# A nanobody against a DUF1330 domain-containing protein

An arginine in a strand of the target, a DUF1330 domain-containing protein from Pseudomonadota, joins a second arginine in holding an aspartate from the starting nanobody. Beside this charged spot lies a helical stretch with exposed prolines, a tyrosine and a leucine. All structures and binding changes here come from a structure prediction model's assessment of each interface, not from measurement.

Target sequence: MSKGYWIVRVSVTNPEGYPAYLQAAKPAFEKYGAHFVVRGGQYECMEGTARERNVVVEFADLATANACYQSPEYQAAKAVRQRHAEADFVIIEGA

Starting nanobody: QVQLVESGGRLVQTGGSLRLSCAASGDLSGVFLLGWFRQAPGKEREFVAAIWWASTTTYYADSVAGRFTISRDNAKNTVALQMNSLKPEDTAIYYCAAYVDDLSTTKRIYWGQGTQVTVSS

Backbone model:
């Protein structure tokens, strides 16, 4: 069964408030078995444009990745994130 | 664990300049922002400036914009705050802060011990 992924590119607009999102999201990540494979590491923008923070999260399958996103726990965290950041957020099946 | 050690705080005159430095050590793998907060007597700790660990994007509080400059040296794991045109209102304890994204802990910000800046009239 192919893994499921979140590919998220983030620009933090309010650094004072962003840590609250990270704290709020933790229960969802724990409940759905999120495994961070890329977590804001060094990057180079080779073509096009990039946001400052890039994250790739691996889940057991696409259904689990979608369930985490749609969960009450993550939706509450998303509300916090959206006050303090802009993001391009993709959920995609792995190879 | 992230450990932060500030230095450079001292007494300076109004209109003067001062450079603070912060050395970061320990496990920095989850750090994504480094910055400075300050706390004046009787007030809450307030944000001053921050810089991305992985890029050149910076943030400044309105009260310091144009007077303070944050910079970093990733080879030495340090962040600095250049403070120009100092005012008595800038008098505070300045804390270095590291923002961490790590699921293994509930801690999201690590703090240094603080360094005192006093701006006399």
């Amino acid at each position: 069964m192919s893994k499921g992924y979140w590919i998220v590119r983030v620009s933090v607009t309010n650094p004072e408030g962003y840590p609250a999102y990270l704290q709020a999201a933790k229960p969802a990540f724990e409940k759905y078995g999120a495994h961070f494979v890329v977590r804001g590491g060094q990057y180079e923008c080779m073509e096009g444009t990039a946001r400052e923070r890039n994250v790739v999260v691996e889940f057991a399958d696409l259904a689990t990745a979608n369930a985490c996103y749609q969960s009450p726990e993550y939706q509450a965290a998303k509300a916090v994130r959206q006050r303090h950041a802009e993001a391009d957020f993709v959920i995609i099946e792995g190879a | 664990q992230v450990q932060l050690v500030e230095s450079g705080g001292r007494l300076v005159q109004t209109g003067g300049s001062l450079r603070l430095s912060c050395a970061a050590s320990g496990d920095l793998s989850g750090v994504f922002l480094l910055g400075w907060f300050r706390q004046a007597p009787g007030k809450e700790r307030e944000f001053v400036a921050a810089i991305w660990w992985a890029s050149t994007t910076t943030y400044y509080a309105d009260s310091v914009a144009g007077r303070f400059t944050i910079s970093r040296d990733n080879a030495k794991n340090t962040v600095a705050l250049q403070m120009n045109s100092l005012k008595p209102e800038d008098t505070a304890i300045y804390y270095c802060a590291a923002y961490v994204d790590d699921l293994s802990t509930t801690k999201r910000i690590y703090w240094g011990q603080g360094t005192q800046v006093t701006v006399s009239s």

Numbering runs sequentially along each chain and follows no antibody scheme. The arginines are the target's Arg39 and Arg53, and their partner is Asp101 in the binder's CDR3 loop. Each design is made from, and compared with, the best so far, called the parent.

## CDR1 and the start of CDR3

What does F32A + Y99I do, replacing aromatic rings in CDR1 and CDR3?

Prediction: Binding is about unchanged, and the parent stays. The binder's Phe32 packs against target Tyr18 and Leu22, whereas alanine only grazes Arg53. Ile99 keeps the tyrosine's contact with target Pro19 but loses both the packing and the backbone hydrogen bond at Pro15. The contacts do not explain why these losses cost so little.

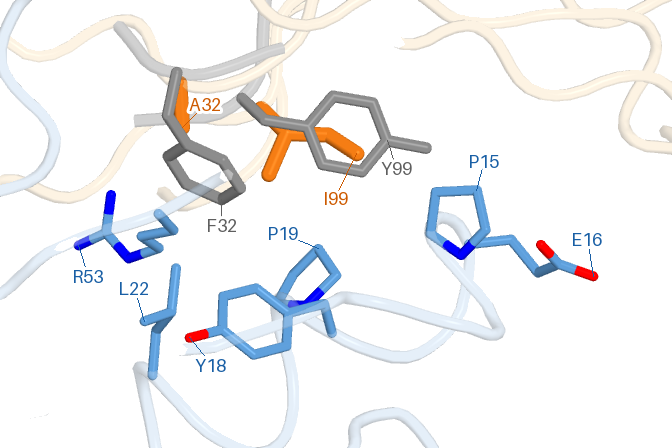
F32A + Y99I near target Pro15, Tyr18, Pro19, Leu22 and Arg53, with old side chains gray, new ones orange and target residues blue. Each close-up shows one of several predicted models, with close polar atoms joined by dashes; the text goes by what most predictions agree on, which may be fewer bonds.

How does the more acidic F32D + D102E + T106I fare?

Prediction: Computed binding falls sharply, and no reliable pose emerges. In the parent, binder Asp102 only brushes target Arg39, and Thr106 only brushes Gln23 and Lys26. Putting a charge where Phe32 meets Tyr18 and Leu22 is a plausible cause, although the swaps cannot be separated.

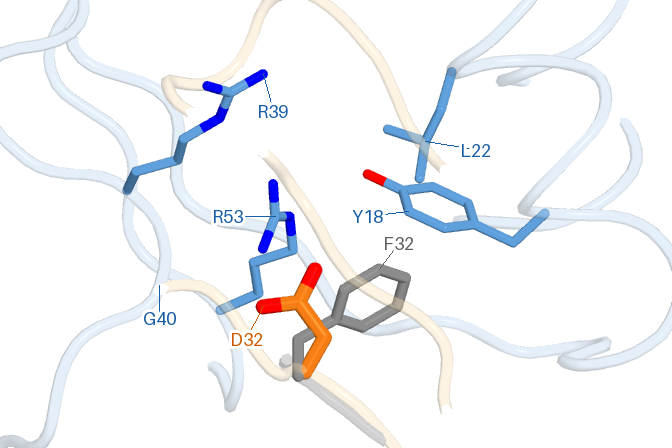
F32D, laid onto the parent's pose, near target Tyr18, Leu22, Arg39, Gly40 and Arg53.

What if the CDR3 tyrosine moves along one position, through Y99T + V100Y?

Prediction: Binding is computed to be weaker, with the pose uncertain. Threonine may cover target Pro15 and Pro19 poorly. Alternatively, a bulky ring may not fit in place of binder Val100, which lies at the fringe of target Leu22.

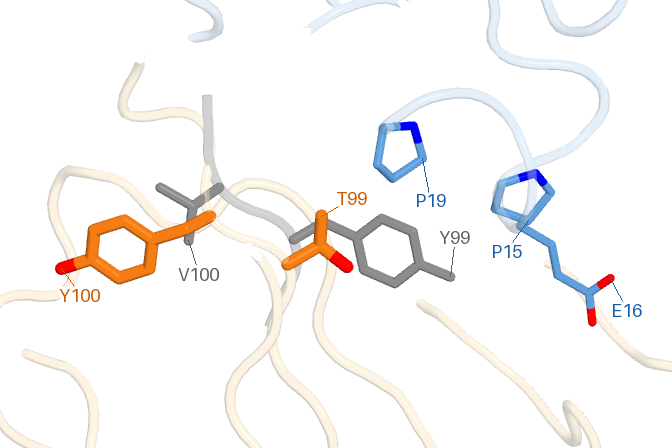
Y99T + V100Y beside target Pro15, Glu16 and Pro19.

What follows from L33T in CDR1?

Prediction: Computed binding goes down, and the model cannot place the binder with confidence. Binder Leu33 hardly reaches target Pro15, so lost contact explains little. A short, polar, branched side chain may support the loop less well.

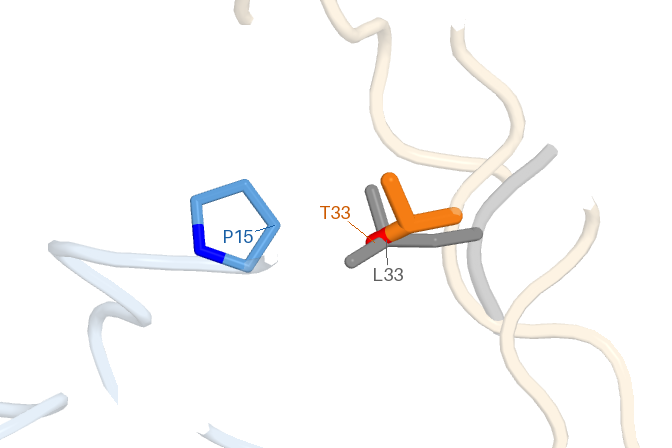
L33T beside target Pro15.

## Around the rim of the site

What comes of L103Q + T105W in CDR3?

Prediction: Binding stays about level. Gln103 exchanges the leucine's packing on target Phe36 for a hydrogen bond to that residue's backbone. Where Thr105 just reaches target Lys26, tryptophan packs against Lys26, Phe29 and Phe36, with a backbone hydrogen bond to Lys26. The added contact brings no net gain, and the parent stays.

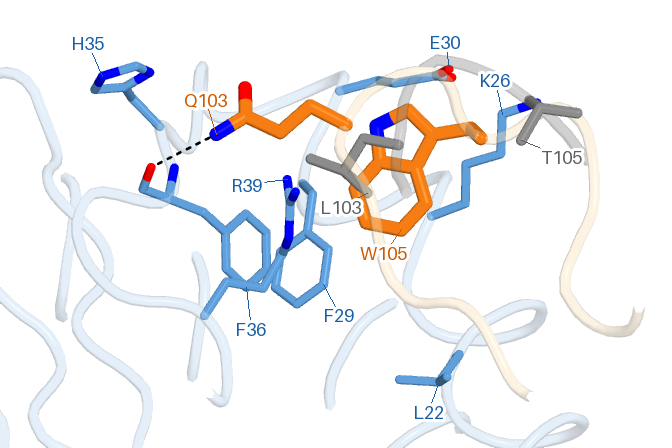
L103Q + T105W near target Lys26, Phe29, Phe36 and Arg39.

How does L33M compare with the parent?

Prediction: Computed binding is essentially the same, so the swap is not kept. Methionine turns the leucine's slight contact with target Pro15 into packing, and binder Arg108 gains packing on target Gln23. Given the threonine result, position 33 seems to prefer a longer, nonpolar side chain.

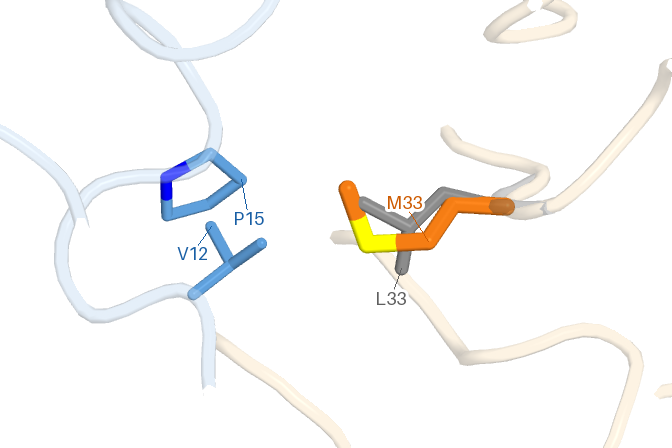
L33M beside target Val12 and Pro15.

What is the effect of I109V, late in CDR3?

Prediction: Binding is about unchanged, and isoleucine stays. Both side chains rest on target Pro19, so isoleucine's extra carbon appears dispensable.

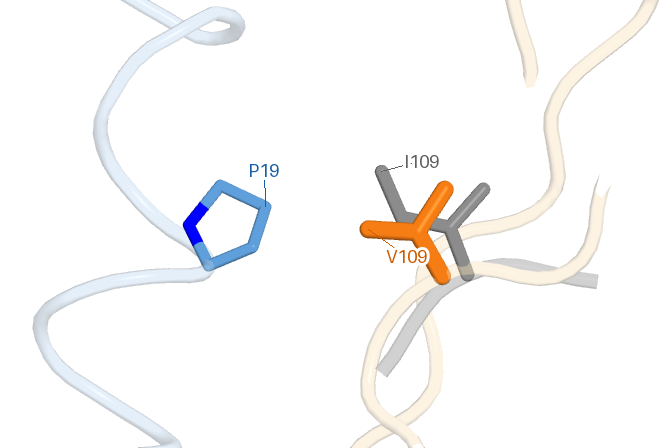
I109V beside target Pro19.

What does W53Q do in CDR2?

Prediction: Computed binding hardly moves, and the parent stands. Binder Trp53 only skims target Gln42, while the glutamine variant makes a backbone hydrogen bond to it. The large ring seems to contribute little.

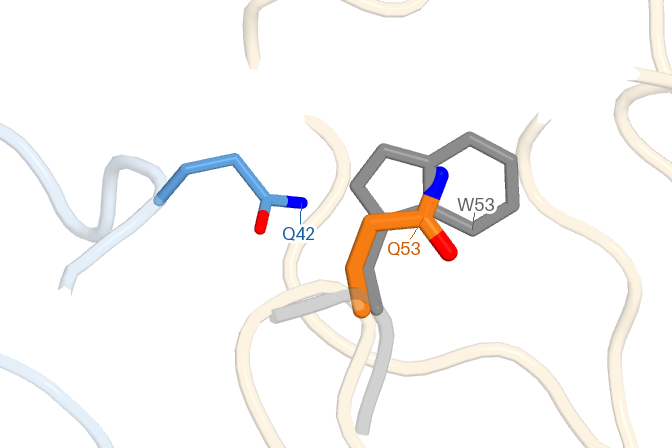
W53Q beside target Gln42.

What happens when T106D + R108Y shifts the charge of CDR3?

Prediction: Binding is improved, and this design becomes the parent. Asp106 forms a salt bridge with target Lys26, which threonine scarcely reaches. Tyr108 gives up the arginine's hydrogen bond to target Gln23 but packs on both Leu22 and Gln23. Adding an acid and removing a positive charge near a lysine makes chemical sense, though neither swap is tested alone.

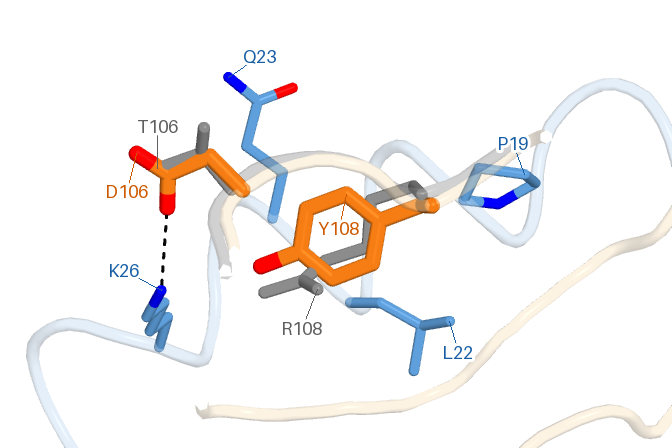
T106D + R108Y near target Pro19, Leu22, Gln23 and Lys26.

## The helical face

How does F32L fare in CDR1?

Prediction: The swap is computed to be unfavorable. Leucine keeps target Tyr18 but trades Leu22 for Arg53. Gains elsewhere do not compensate: binder Leu33 packs on Pro15, Tyr99 packs on Glu16, and Trp53 makes a backbone hydrogen bond to Gln42. Losing Leu22 may matter, but it cannot be the whole explanation, since alanine loses it without penalty alongside Y99I.

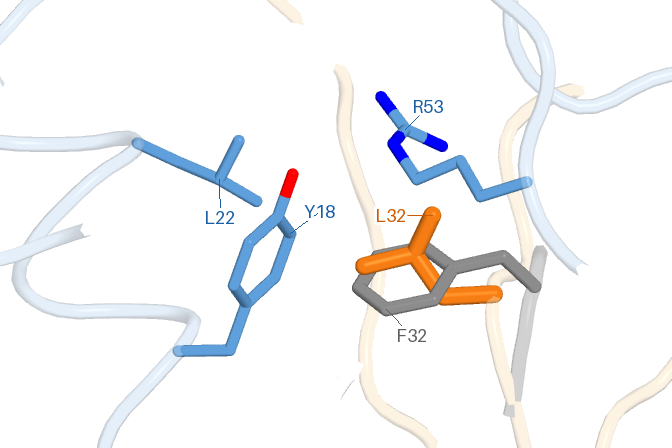
F32L near target Tyr18, Leu22 and Arg53.

And F32Y, at the same position?

Prediction: Computed binding goes up, giving a new parent. Tyrosine packs on target Tyr18 and Leu22 just as phenylalanine does, while binder Leu33 takes up packing on Pro15 and framework Phe47 loses it. No hydrogen bond appears for the added hydroxyl, so the contacts leave the gain largely unexplained.

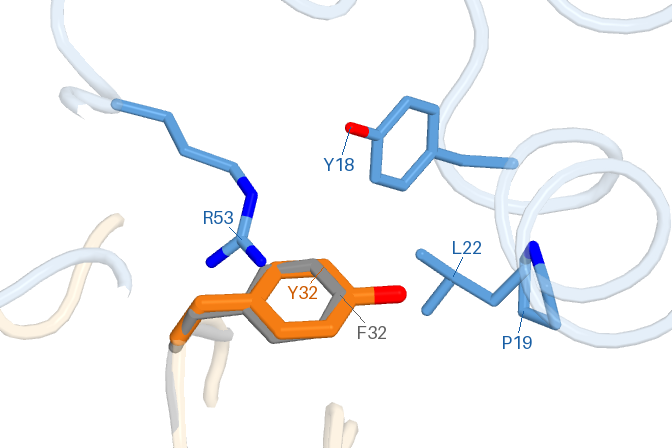
F32Y near target Tyr18, Pro19, Leu22 and Arg53.

What does removing a hydroxyl with Y99F do?

Prediction: Binding is computed to be stronger, and the swap is carried forward. In this parent, Tyr99 packs on target Pro15 and Pro19 but no longer makes its starting hydrogen bond. Phenylalanine retains only Pro19, and binder Ala54 loses its packing on target Gln42. Shedding a partly buried, unpaired hydroxyl could explain the gain despite the reduced contact.

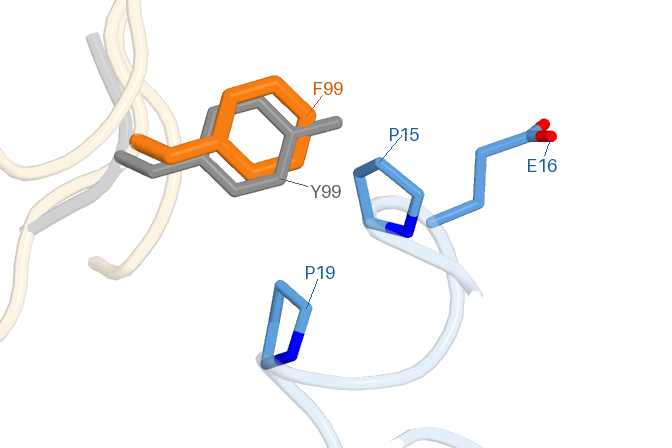
Y99F beside target Pro15, Glu16 and Pro19.

What results from L33M + S55A, across CDR1 and CDR2?

Prediction: Computed binding rises, making this the parent. Met33 keeps target Pro15 and extends to Val12. Ala55 packs on target Glu52, where serine only brushes Glu52 and Tyr43, and binder Phe47 returns to Pro15. Because L33M alone is neutral in an earlier parent, the gain may come from alanine, the pairing or the changed surroundings.

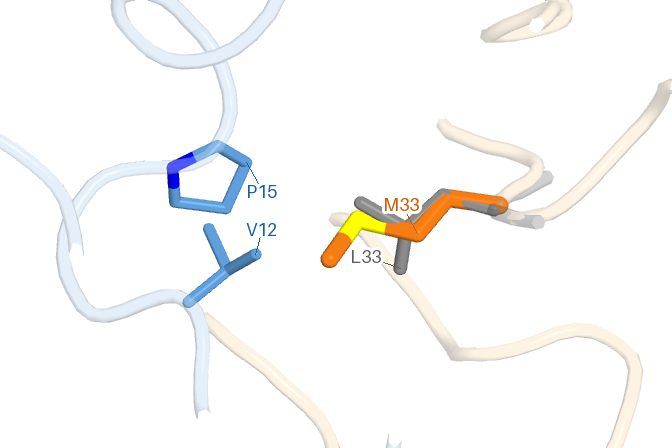
L33M beside target Val12 and Pro15.

## The CDR3 tip and the CDR2 flank

What does a positive charge from S104K do in CDR3?

Prediction: Binding is about unchanged, and the swap is left out. Binder Ser104 has no lasting target contact, and lysine only grazes target Lys26. The position is probably exposed enough to tolerate the charge.

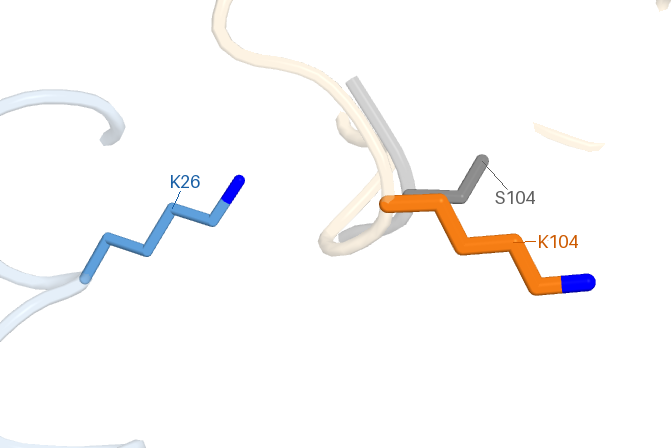
S104K beside target Lys26.

How does A55G + Y59W + D106S fare, spanning CDR2 and CDR3?

Prediction: Computed binding is much weaker, so the parent stays. Gly55 loses the packing on target Glu52, and Ser106 loses the salt bridge to Lys26. Trp59 preserves the tyrosine's hydrogen bond to the Val12 backbone and its packing on Val12 and Pro15, but drops Thr13. Binder Met33 also leaves Val12, and Phe99 leaves Pro15, which it contacts in this parent. With such widespread losses, no single swap can be blamed.

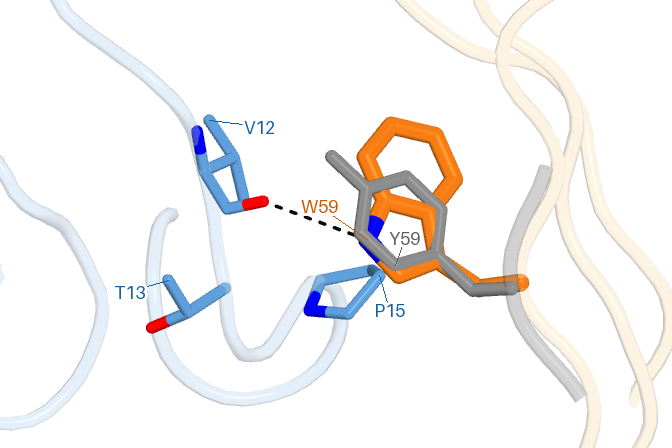
Y59W near target Val12, Thr13 and Pro15.

What happens with W53V + A54Y + S104K?

Prediction: The combination is computed to be favorable and is kept. Neither tryptophan nor valine at binder position 53 holds a steady contact here, and Lys104 again only grazes target Lys26. Tyr54 packs on target Gly41 and Gln42, whereas alanine just skims Gln42 and Tyr43. A ring lying against this loop is the likeliest source of the gain, though A54Y is not isolated.

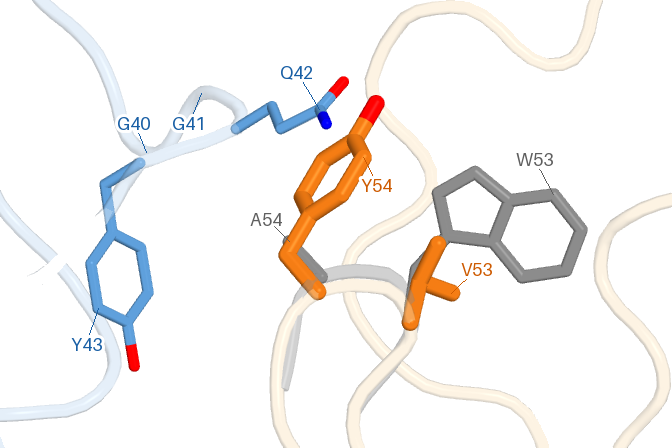
W53V + A54Y near target Gly40, Gly41, Gln42 and Tyr43.

## The assembled interface

The best design overall carries F32Y + L33M + W53V + A54Y + S55A + Y99F + S104K + T106D + R108Y. Its predicted binding is far stronger than that of the starting nanobody, and its interface is modelled with confidence.

Final nanobody: QVQLVESGGRLVQTGGSLRLSCAASGDLSGVYMLGWFRQAPGKEREFVAAIWVYATTTYYADSVAGRFTISRDNAKNTVALQMNSLKPEDTAIYYCAAFVDDLKTDKYIYWGQGTQVTVSS

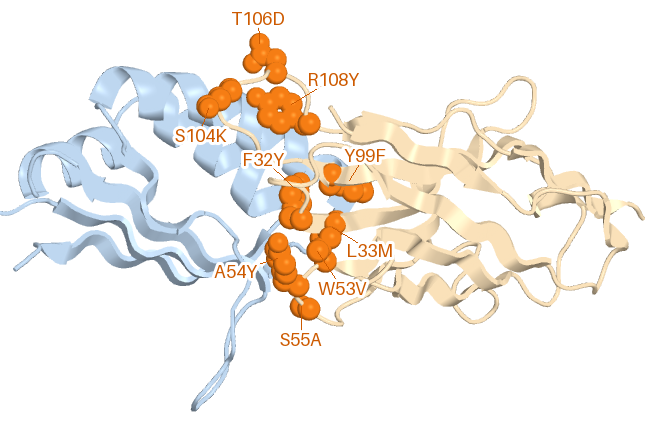
The final complex, with the target pale blue, the binder pale orange and side chains that differ from the start as orange spheres.

## What this target wants from a binder

The predictions favor aromatic and nonpolar cover for the helical face. Tyrosine at binder position 32 suits target Tyr18 and Leu22, and phenylalanine at 99 suits Pro15 and Pro19, each supported by a single swap. Combined swaps support Met33 against target Val12 and Pro15, and Tyr108 against Pro19, Leu22 and Gln23. Either isoleucine or valine serves at 109.

The favored designs also meet the target's positive charges with aspartates, placing binder Asp101 against Arg39 and Arg53 and Asp106 against Lys26. In CDR2, they set Tyr54 on the target's Gly41–Gln42 loop and a small Ala55 on Glu52. Binder Trp52 packs on target Val12, Glu52 and Arg53, while Thr57 hydrogen-bonds to Glu52 and Tyr59 to the Val12 backbone. Trp52, Thr57 and Asp101 are never varied, so their importance is inferred from contacts alone.

The predictions disfavor leucine at binder position 32 and threonine at 33. They also caution against the combinations that put an acid at 32, move the ring from 99 to 100, or remove the aspartate at 106 while altering CDR2. Positions 53 and 104 appear tolerant, and extra contact around 105 does not by itself promise stronger predicted binding.